# Mutating an antibody Fv against an Acetobacter orientalis plasmid stabilization protein

Target, the plasmid stabilization protein: MTLRALYTLKFRPKAADAFNKLDKPKREQLAKKLQQRLLNPRVSSAQLRGDLAGLYKIKMKGIRAVYQVKDDEMILLVLVIDKRENDDVYK

Starting Fv, its heavy chain (HC) and light chain (LC) each numbered sequentially: VH: QVQLQQSGAELVRPGASVTLSCKASGYDFAGHPLHWVKQTPVHGLEWIGTINVLLRWTAYNQKFKGKAILTAGKSSSTAYMELRSLTSEDSAVYYCTGIIGSGGYWGQGTLVTVSA VL: DVVMTQTPLSLPVSLGDQASISCRSSQSVVNDYGVTLLHWYLQKPGQSPNLLIYKVSERLSGVPDRFSGSGSGTDFTLKISRVEAEDLGVYFCSQMDPDSGTFGGGTKLEIK

Predicted structure:
């Protein structure tokens, strides 16, 4: 078993566009969460179910980022960033 | 293989500015944070700040805000640190460093000497 | 800000001795996902620092198994089971994060 120090962050093109369109406070908050997640990207409580099984999420106020973990390449690939309503209620 | 190659030694006068560089090779530079660290005999190792190009992220140790300015050239895979308004307190060895995959990498260091 | 306090400042040993270096953080260095951001470096004379141990106890490739890291909360220890000449130098603990970073003051491992 190979020890994993830090994963490489990558974005799919549409996810990169969405990230760059975030206002600065939200972009910086998500950037911090992504940098933390790169240390240990397979968080069981962040796993998605159903059709998205095997993928993971990062949630924050009004925003959800969905990502894939590629262990062989040590990549965290952000697939999509979308807006979520009622985030204060569904925490 | 991963390598961080830093620019050469600098001898500069008080009040001037200097820009140090750190050229990365062997990995996806934009997808990793890169840190700058100062070393002196008196204070040991001090974190100056971090840059991550892909995230458009910079963060600074409060002590070095206004002193250090971090930038990067994505296409050249080179990080830069400008040190402004130099004083004798800025004489040090400066390192760039990062963690990529299962490895920790440090540049060879750049000696900055501030002398009247 | 996190303060990292190392003890001892100087650790004289004979070759073959066991060595133990302590690092205490002023506050938790565990991130939101349960990863403890405590790392150990060795700086040999005339060289850049070199990462030995990542996330408390994970030895990097090429680091001999006589090095071991342990600890939790705010108290961490680096042990060297049998000191060799190549192990001499200054050891630093650190917490490193994209928006903060702190190093301990260092522990010089040297011959008695």

All structures and binding outcomes here are a computer model's predictions, not measurements.

## Step 1: LC Y33R

LC Y33R, in CDR-L1, weakens the modelled interaction. The tyrosine lies against target Q36, R37 and V43 and hydrogen-bonds to R37. Arginine gives up these contacts and brings a positive charge near R37, which probably repels it. The starting design remains the parent sequence.

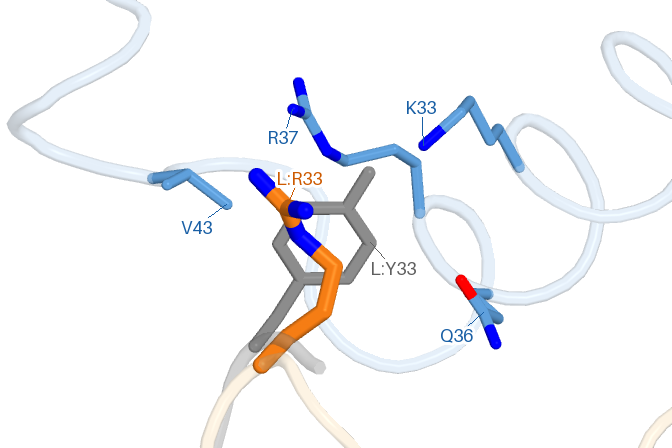
LC Y33R near target Q36, R37 and V43, with the old side chain gray, the new one orange and target residues blue. Dashes in these pictures mark polar contacts in a single prediction; some don't hold up in repeat predictions, and the text doesn't count them.

## Step 2: LC Y54F + E58W

With LC Y54F + E58W, the modelled interaction holds steady. At framework position 54, phenylalanine still meets target A5 and L39 but lacks the hydroxyl that bonded to the A5 backbone. In CDR-L2, tryptophan trades contact with target L3 for T2 and R4. The changes may be minor or may cancel, and neither is kept.

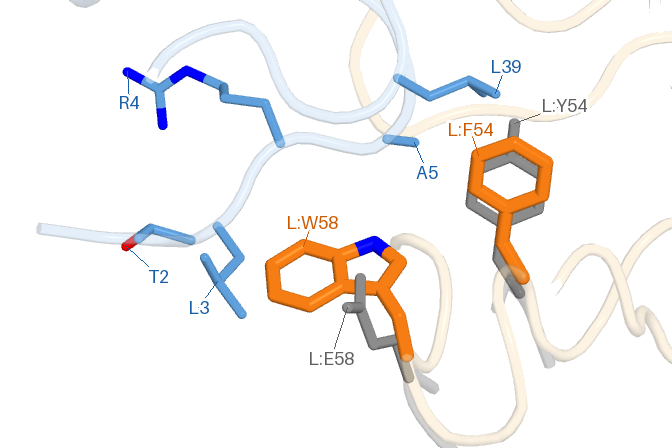
LC Y54F + E58W beside target T2, L3, R4, A5 and L39.

## Step 3: HC L54F + S102Y

HC L54F + S102Y makes the modelled interaction much weaker and is discarded. In the parent sequence, L54 of CDR-H2 rests on target L9 and F11, while S102 of CDR-H3 grazes A5 and M74. Either new ring might crowd the interface, but the variant cannot be placed reliably enough to tell.

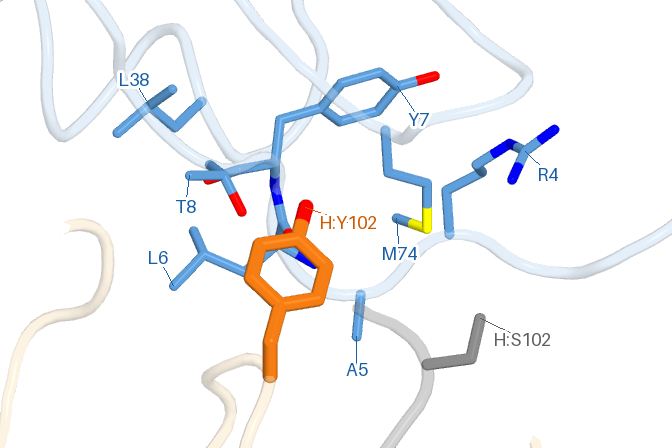
HC S102Y laid onto the earlier design's pose, near target A5, L6 and M74.

## Step 4: HC G31F + G101R

The modelled interaction weakens with HC G31F + G101R. These glycines, in CDR-H1 and CDR-H3, form backbone hydrogen bonds with target L9 and L6, respectively. The variant docks differently: F31 meets target L48, L52, R64 and V66, and R101 bonds to the G50 backbone. Bulky side chains may disturb the original close approach. The parent sequence stands.

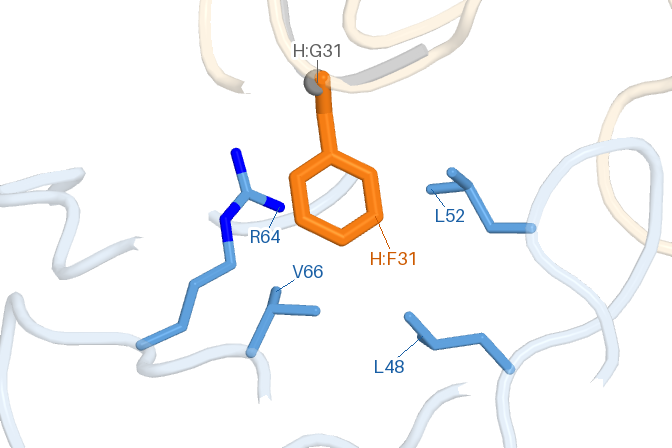
HC G31F with target L48, L52, R64 and V66, the old binder laid onto the new pose.

## Step 5: HC S102R

HC S102R strengthens the modelled interaction. Where serine only brushes target A5 and M74, the long, flexible arginine lies against both and reaches T2. LC K55 also gains contact with target A5 and L39, though HC D28 and LC D99 lose some packing. Extra reach is the likely benefit, since R102 forms no salt bridge. This variant becomes the parent sequence.

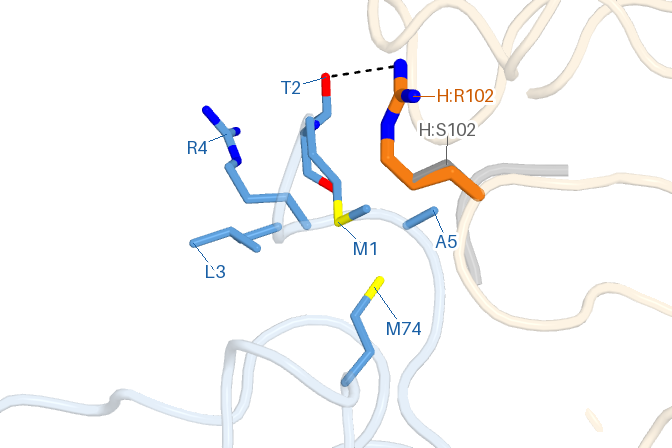
HC S102R beside target T2, A5 and M74.

## Step 6: HC D28Q + I99L

After HC D28Q + I99L, the modelled interaction is far weaker. In CDR-H1, glutamine touches target T8 and K10 but forfeits aspartate's salt bridge to K10. In CDR-H3, the differently branched leucine loses isoleucine's hold on target L6, and HC P33 loses L6 too. Either mutation could be responsible, and both are dropped.

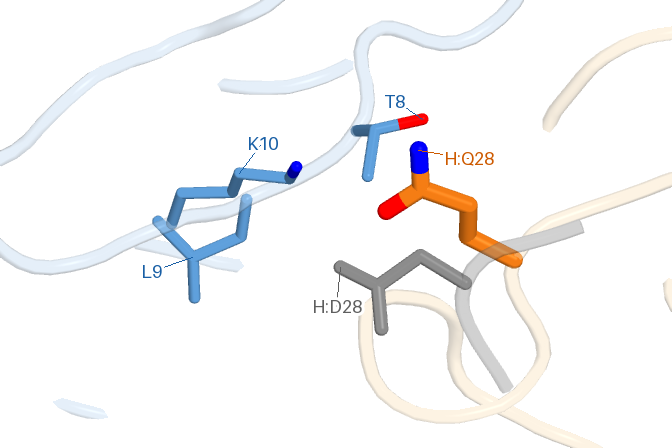
HC D28Q near target T8, L9 and K10.

## Step 7: LC E58D

LC E58D yields a weaker modelled interaction. In the current parent sequence, this glutamate forms a salt bridge with target R4 and a hydrogen bond to the A5 backbone. Aspartate, one methylene shorter, appears unable to reach either properly. The glutamate stays.

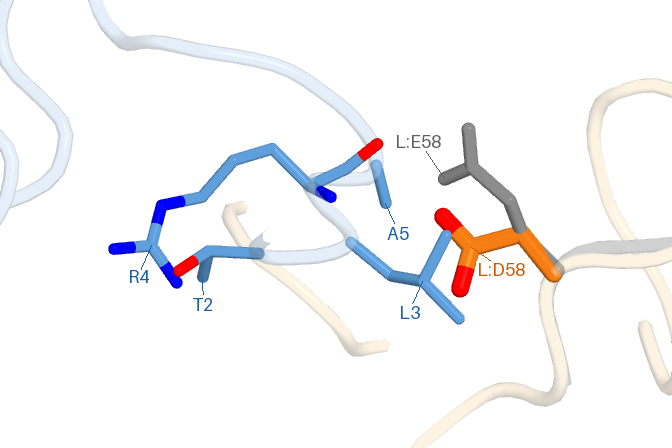
LC E58D beside target L3, R4 and A5.

## Step 8: LC Y33D + E58D

Together, LC Y33D + E58D make the modelled interaction stronger. D33 exchanges tyrosine's contact with target Q36 for packing and a salt bridge with R37, while D58 again only skims R4. Because E58D alone is unfavorable, the gain points to D33, whose charge complements R37 where arginine's opposed it. Both mutations enter the parent sequence.

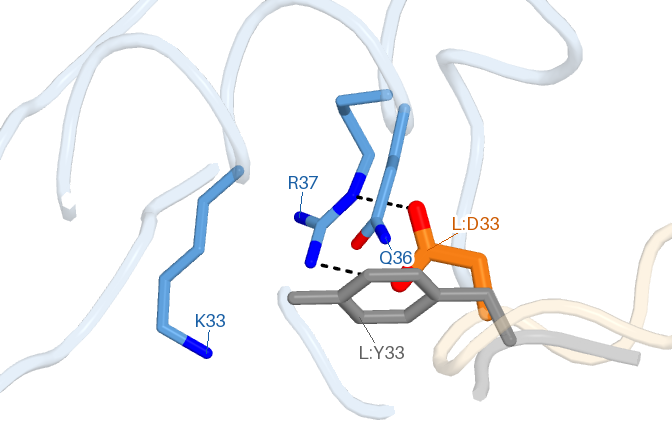
LC Y33D near target K33, Q36 and R37.

## Step 9: LC N31Q + D58S

LC N31Q + D58S sharply weakens the modelled interaction. In CDR-L1, the longer glutamine turns a faint contact with target Q36 into a hydrogen bond. S58 sheds a negative charge near target R4 and only grazes L3. Meanwhile, LC D33 loses its salt bridge to target R37, plausibly costing more than the new bond supplies. The pair is set aside.

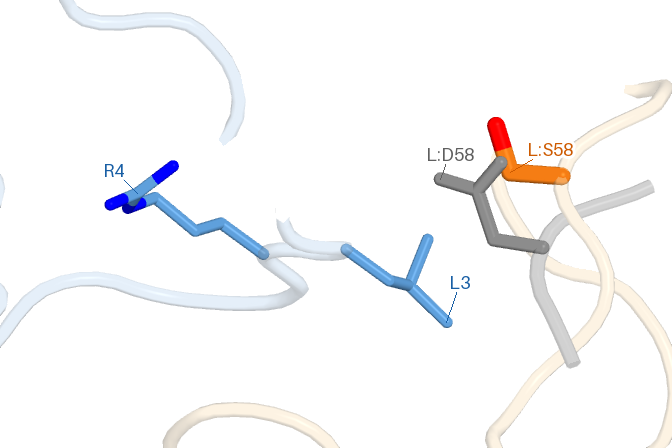
LC D58S beside target L3 and R4.

## Step 10: HC L54V + LC D32Q

HC L54V + LC D32Q leaves the modelled interaction weaker. Valine retains leucine's partners, target L9 and F11. In CDR-L1, glutamine hydrogen-bonds to target K33, whereas aspartate merely brushed Q36. These contacts do not explain the decline, and the parent sequence is unchanged.

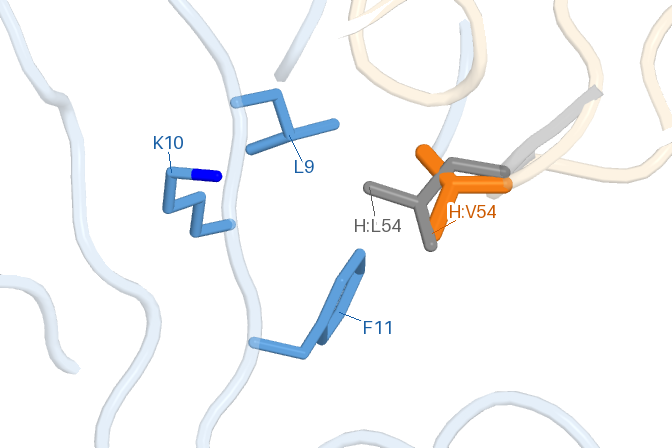
HC L54V near target L9, K10 and F11.

## Step 11: HC N52F + LC L37V

The modelled interaction grows stronger with HC N52F + LC L37V. In CDR-H2, asparagine hardly reaches target Q35, whereas phenylalanine nestles against L9, Q35 and L38. In CDR-L1, position 37 stays marginal to target L39, while LC N31 and D32 settle against Q36. Covering the leucines with an aromatic ring is a plausible benefit, although neither mutation is tested alone. Both are carried forward.

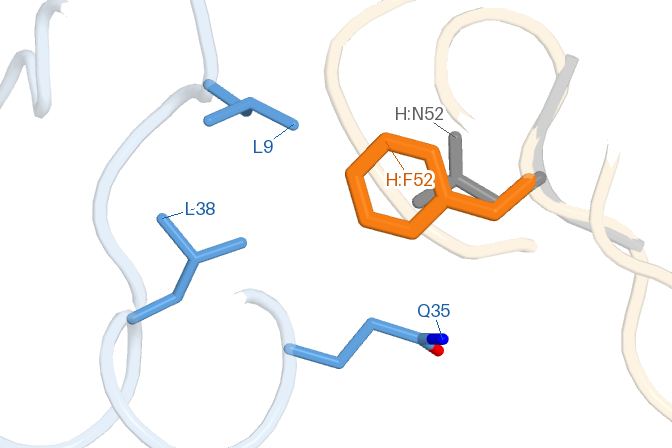
HC N52F beside target L9, Q35 and L38.

## Step 12: HC I99V + G101L

HC I99V + G101L has little effect on the modelled interaction. Valine, β-branched like isoleucine, keeps target L6 and adds A5. L101 preserves the backbone bond to L6 and reaches M74, so glycine is not required for that bond. The added contacts bring no net gain, and the pair is not adopted.

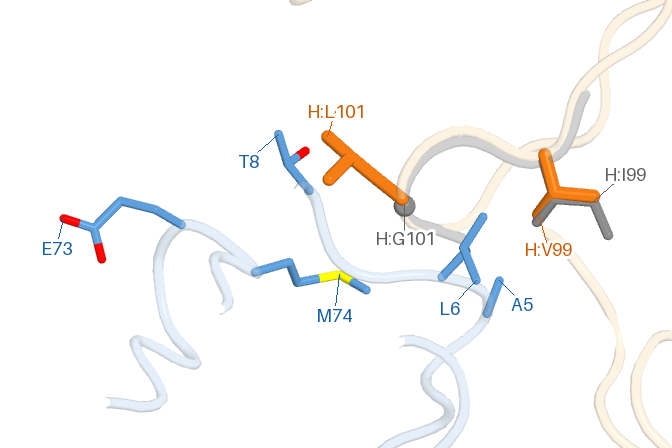
HC I99V + G101L near target A5, L6 and M74.

## Step 13: HC R56K

The modelled interaction is essentially unchanged by HC R56K, in CDR-H2. Lysine keeps the hydrogen bond to target N20 but leaves R27. Losing that packing may offset relief from a nearby like charge. The parent sequence retains arginine.

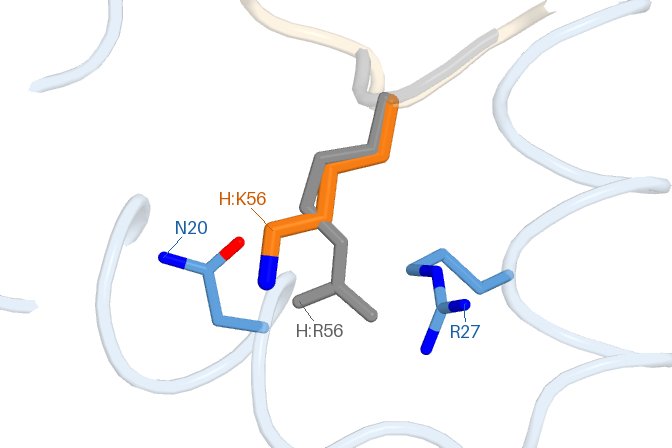
HC R56K beside target N20 and R27.

## Step 14: HC F52P + L55G

HC F52P + L55G greatly weakens the modelled interaction, and no dependable arrangement of the complex emerges. The pair removes the ring covering target L9 and L38, along with a leucine that contacts L9, F11, F19, A31 and Q35. It probably strips the interface's hydrophobic core and may also reshape CDR-H2. Neither mutation is kept.

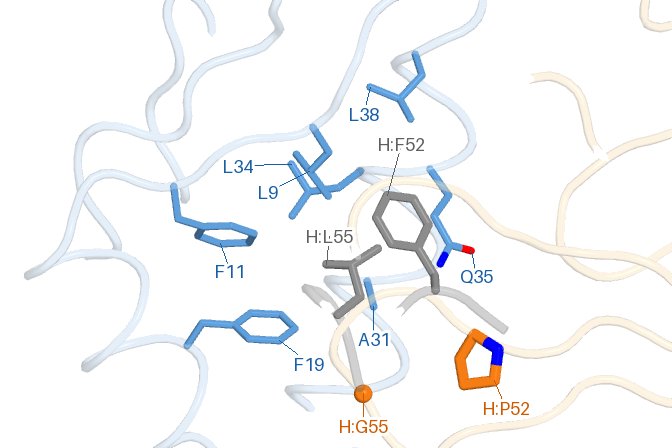
HC F52P + L55G near target L9, F11, F19, A31, Q35 and L38.

## Step 15: LC D33Y + Y54E

A weaker modelled interaction follows LC D33Y + Y54E. The restored tyrosine touches target K33, Q36 and R37 but cannot form the salt bridge, and LC N31 and D32 lose their packing against Q36. E54 keeps target A5 and pairs with R4, apparently without compensating. The result fits a preference for aspartate at 33, and the parent sequence stands.

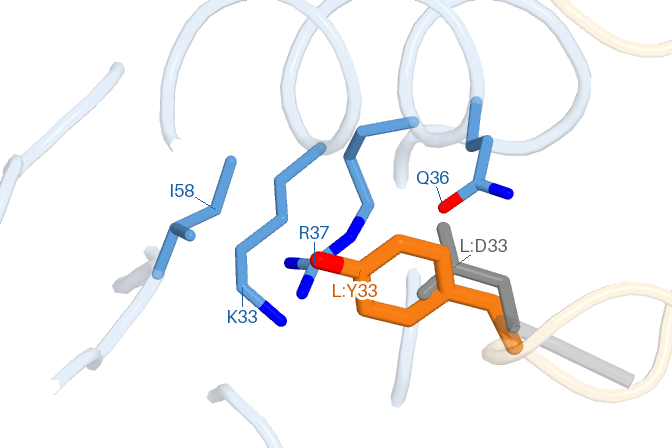
LC D33Y beside target K33, Q36 and R37.

## Step 16: HC D28S

HC D28S leaves the modelled interaction about level. Serine loses the salt bridge to target K10 and only skims T8, while HC R102 and LC K55 gain hydrogen bonds to the target backbone. The bridge therefore seems dispensable here, making its loss alone an unlikely explanation for step 6. D28 is retained.

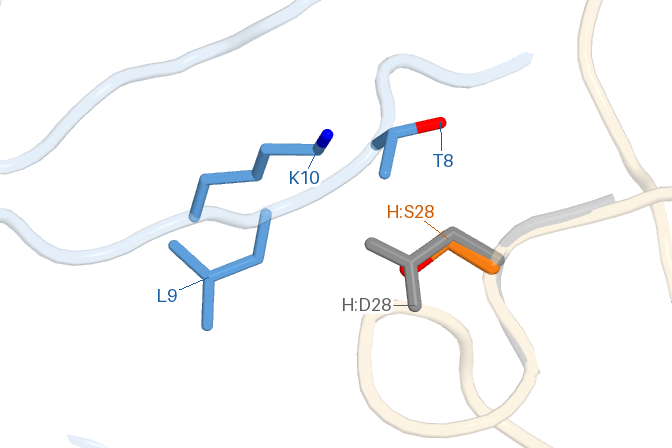
HC D28S near target T8, L9 and K10.

## Step 17: LC R59Y + L60Y

With LC R59Y + L60Y, the modelled interaction scarcely changes. Both original CDR-L2 residues only graze target L3, and the tyrosines are equally peripheral, near T2 and L3. They probably lie too far out for larger rings to help, and are not adopted.

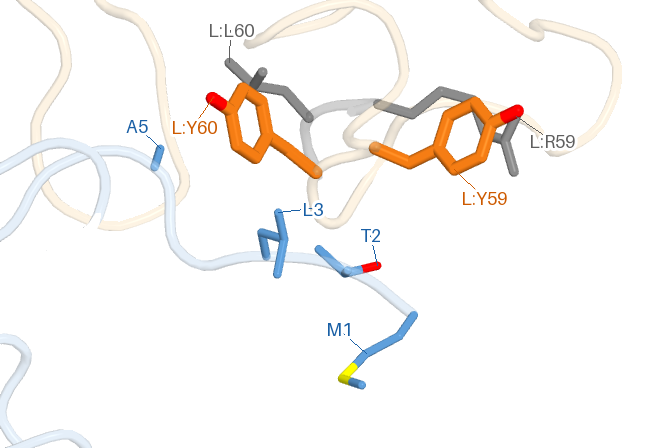
LC R59Y + L60Y beside target T2 and L3.

## HC N52F + S102R with LC Y33D + L37V + E58D

The design from step 11 is the best overall, with a confidently predicted interface and a much stronger modelled interaction than the starting Fv.

Final sequence: VH: QVQLQQSGAELVRPGASVTLSCKASGYDFAGHPLHWVKQTPVHGLEWIGTIFVLLRWTAYNQKFKGKAILTAGKSSSTAYMELRSLTSEDSAVYYCTGIIGRGGYWGQGTLVTVSA VL: DVVMTQTPLSLPVSLGDQASISCRSSQSVVNDDGVTVLHWYLQKPGQSPNLLIYKVSDRLSGVPDRFSGSGSGTDFTLKISRVEAEDLGVYFCSQMDPDSGTFGGGTKLEIK

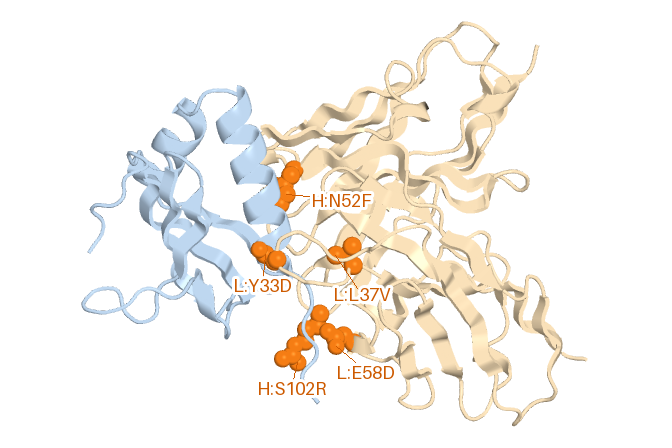
The whole final complex, target pale blue and binder pale orange, with side chains that differ from the start as orange spheres.

## What the target wants from a binder

The predictions favor hydrophobic CDR-H2 side chains where the target's L9–F11 strand meets its helices. HC F52, L54 and L55 cover this patch, with W57 against target E28, A31, K32 and Q35. Alongside, HC G31 and G101 bond to the backbone of target L9 and L6. A β-branched residue at HC 99 appears to suit target L6, and a long arginine at HC 102 reaches the target's N-terminal loop.

On the light chain, the predictions favor aspartate at 33, opposite target R37, while D99 provides a similar pairing with target K32. Glutamate at LC 58 does better than aspartate when compared directly, so the final D58 is probably a passenger. HC 28 tolerates serine, HC 56 tolerates lysine, and LC 59 and 60 accept tyrosines.

The predictions argue against a positive charge at LC 33, stripping CDR-H2 of its hydrophobic side chains, and adding bulk at HC 31 and 101 together. Both variants that resize HC L54 also fare worse, though each carries another mutation. A new hydrogen bond or salt bridge does not ensure stronger predicted binding, especially if the pairing with target R37 is lost.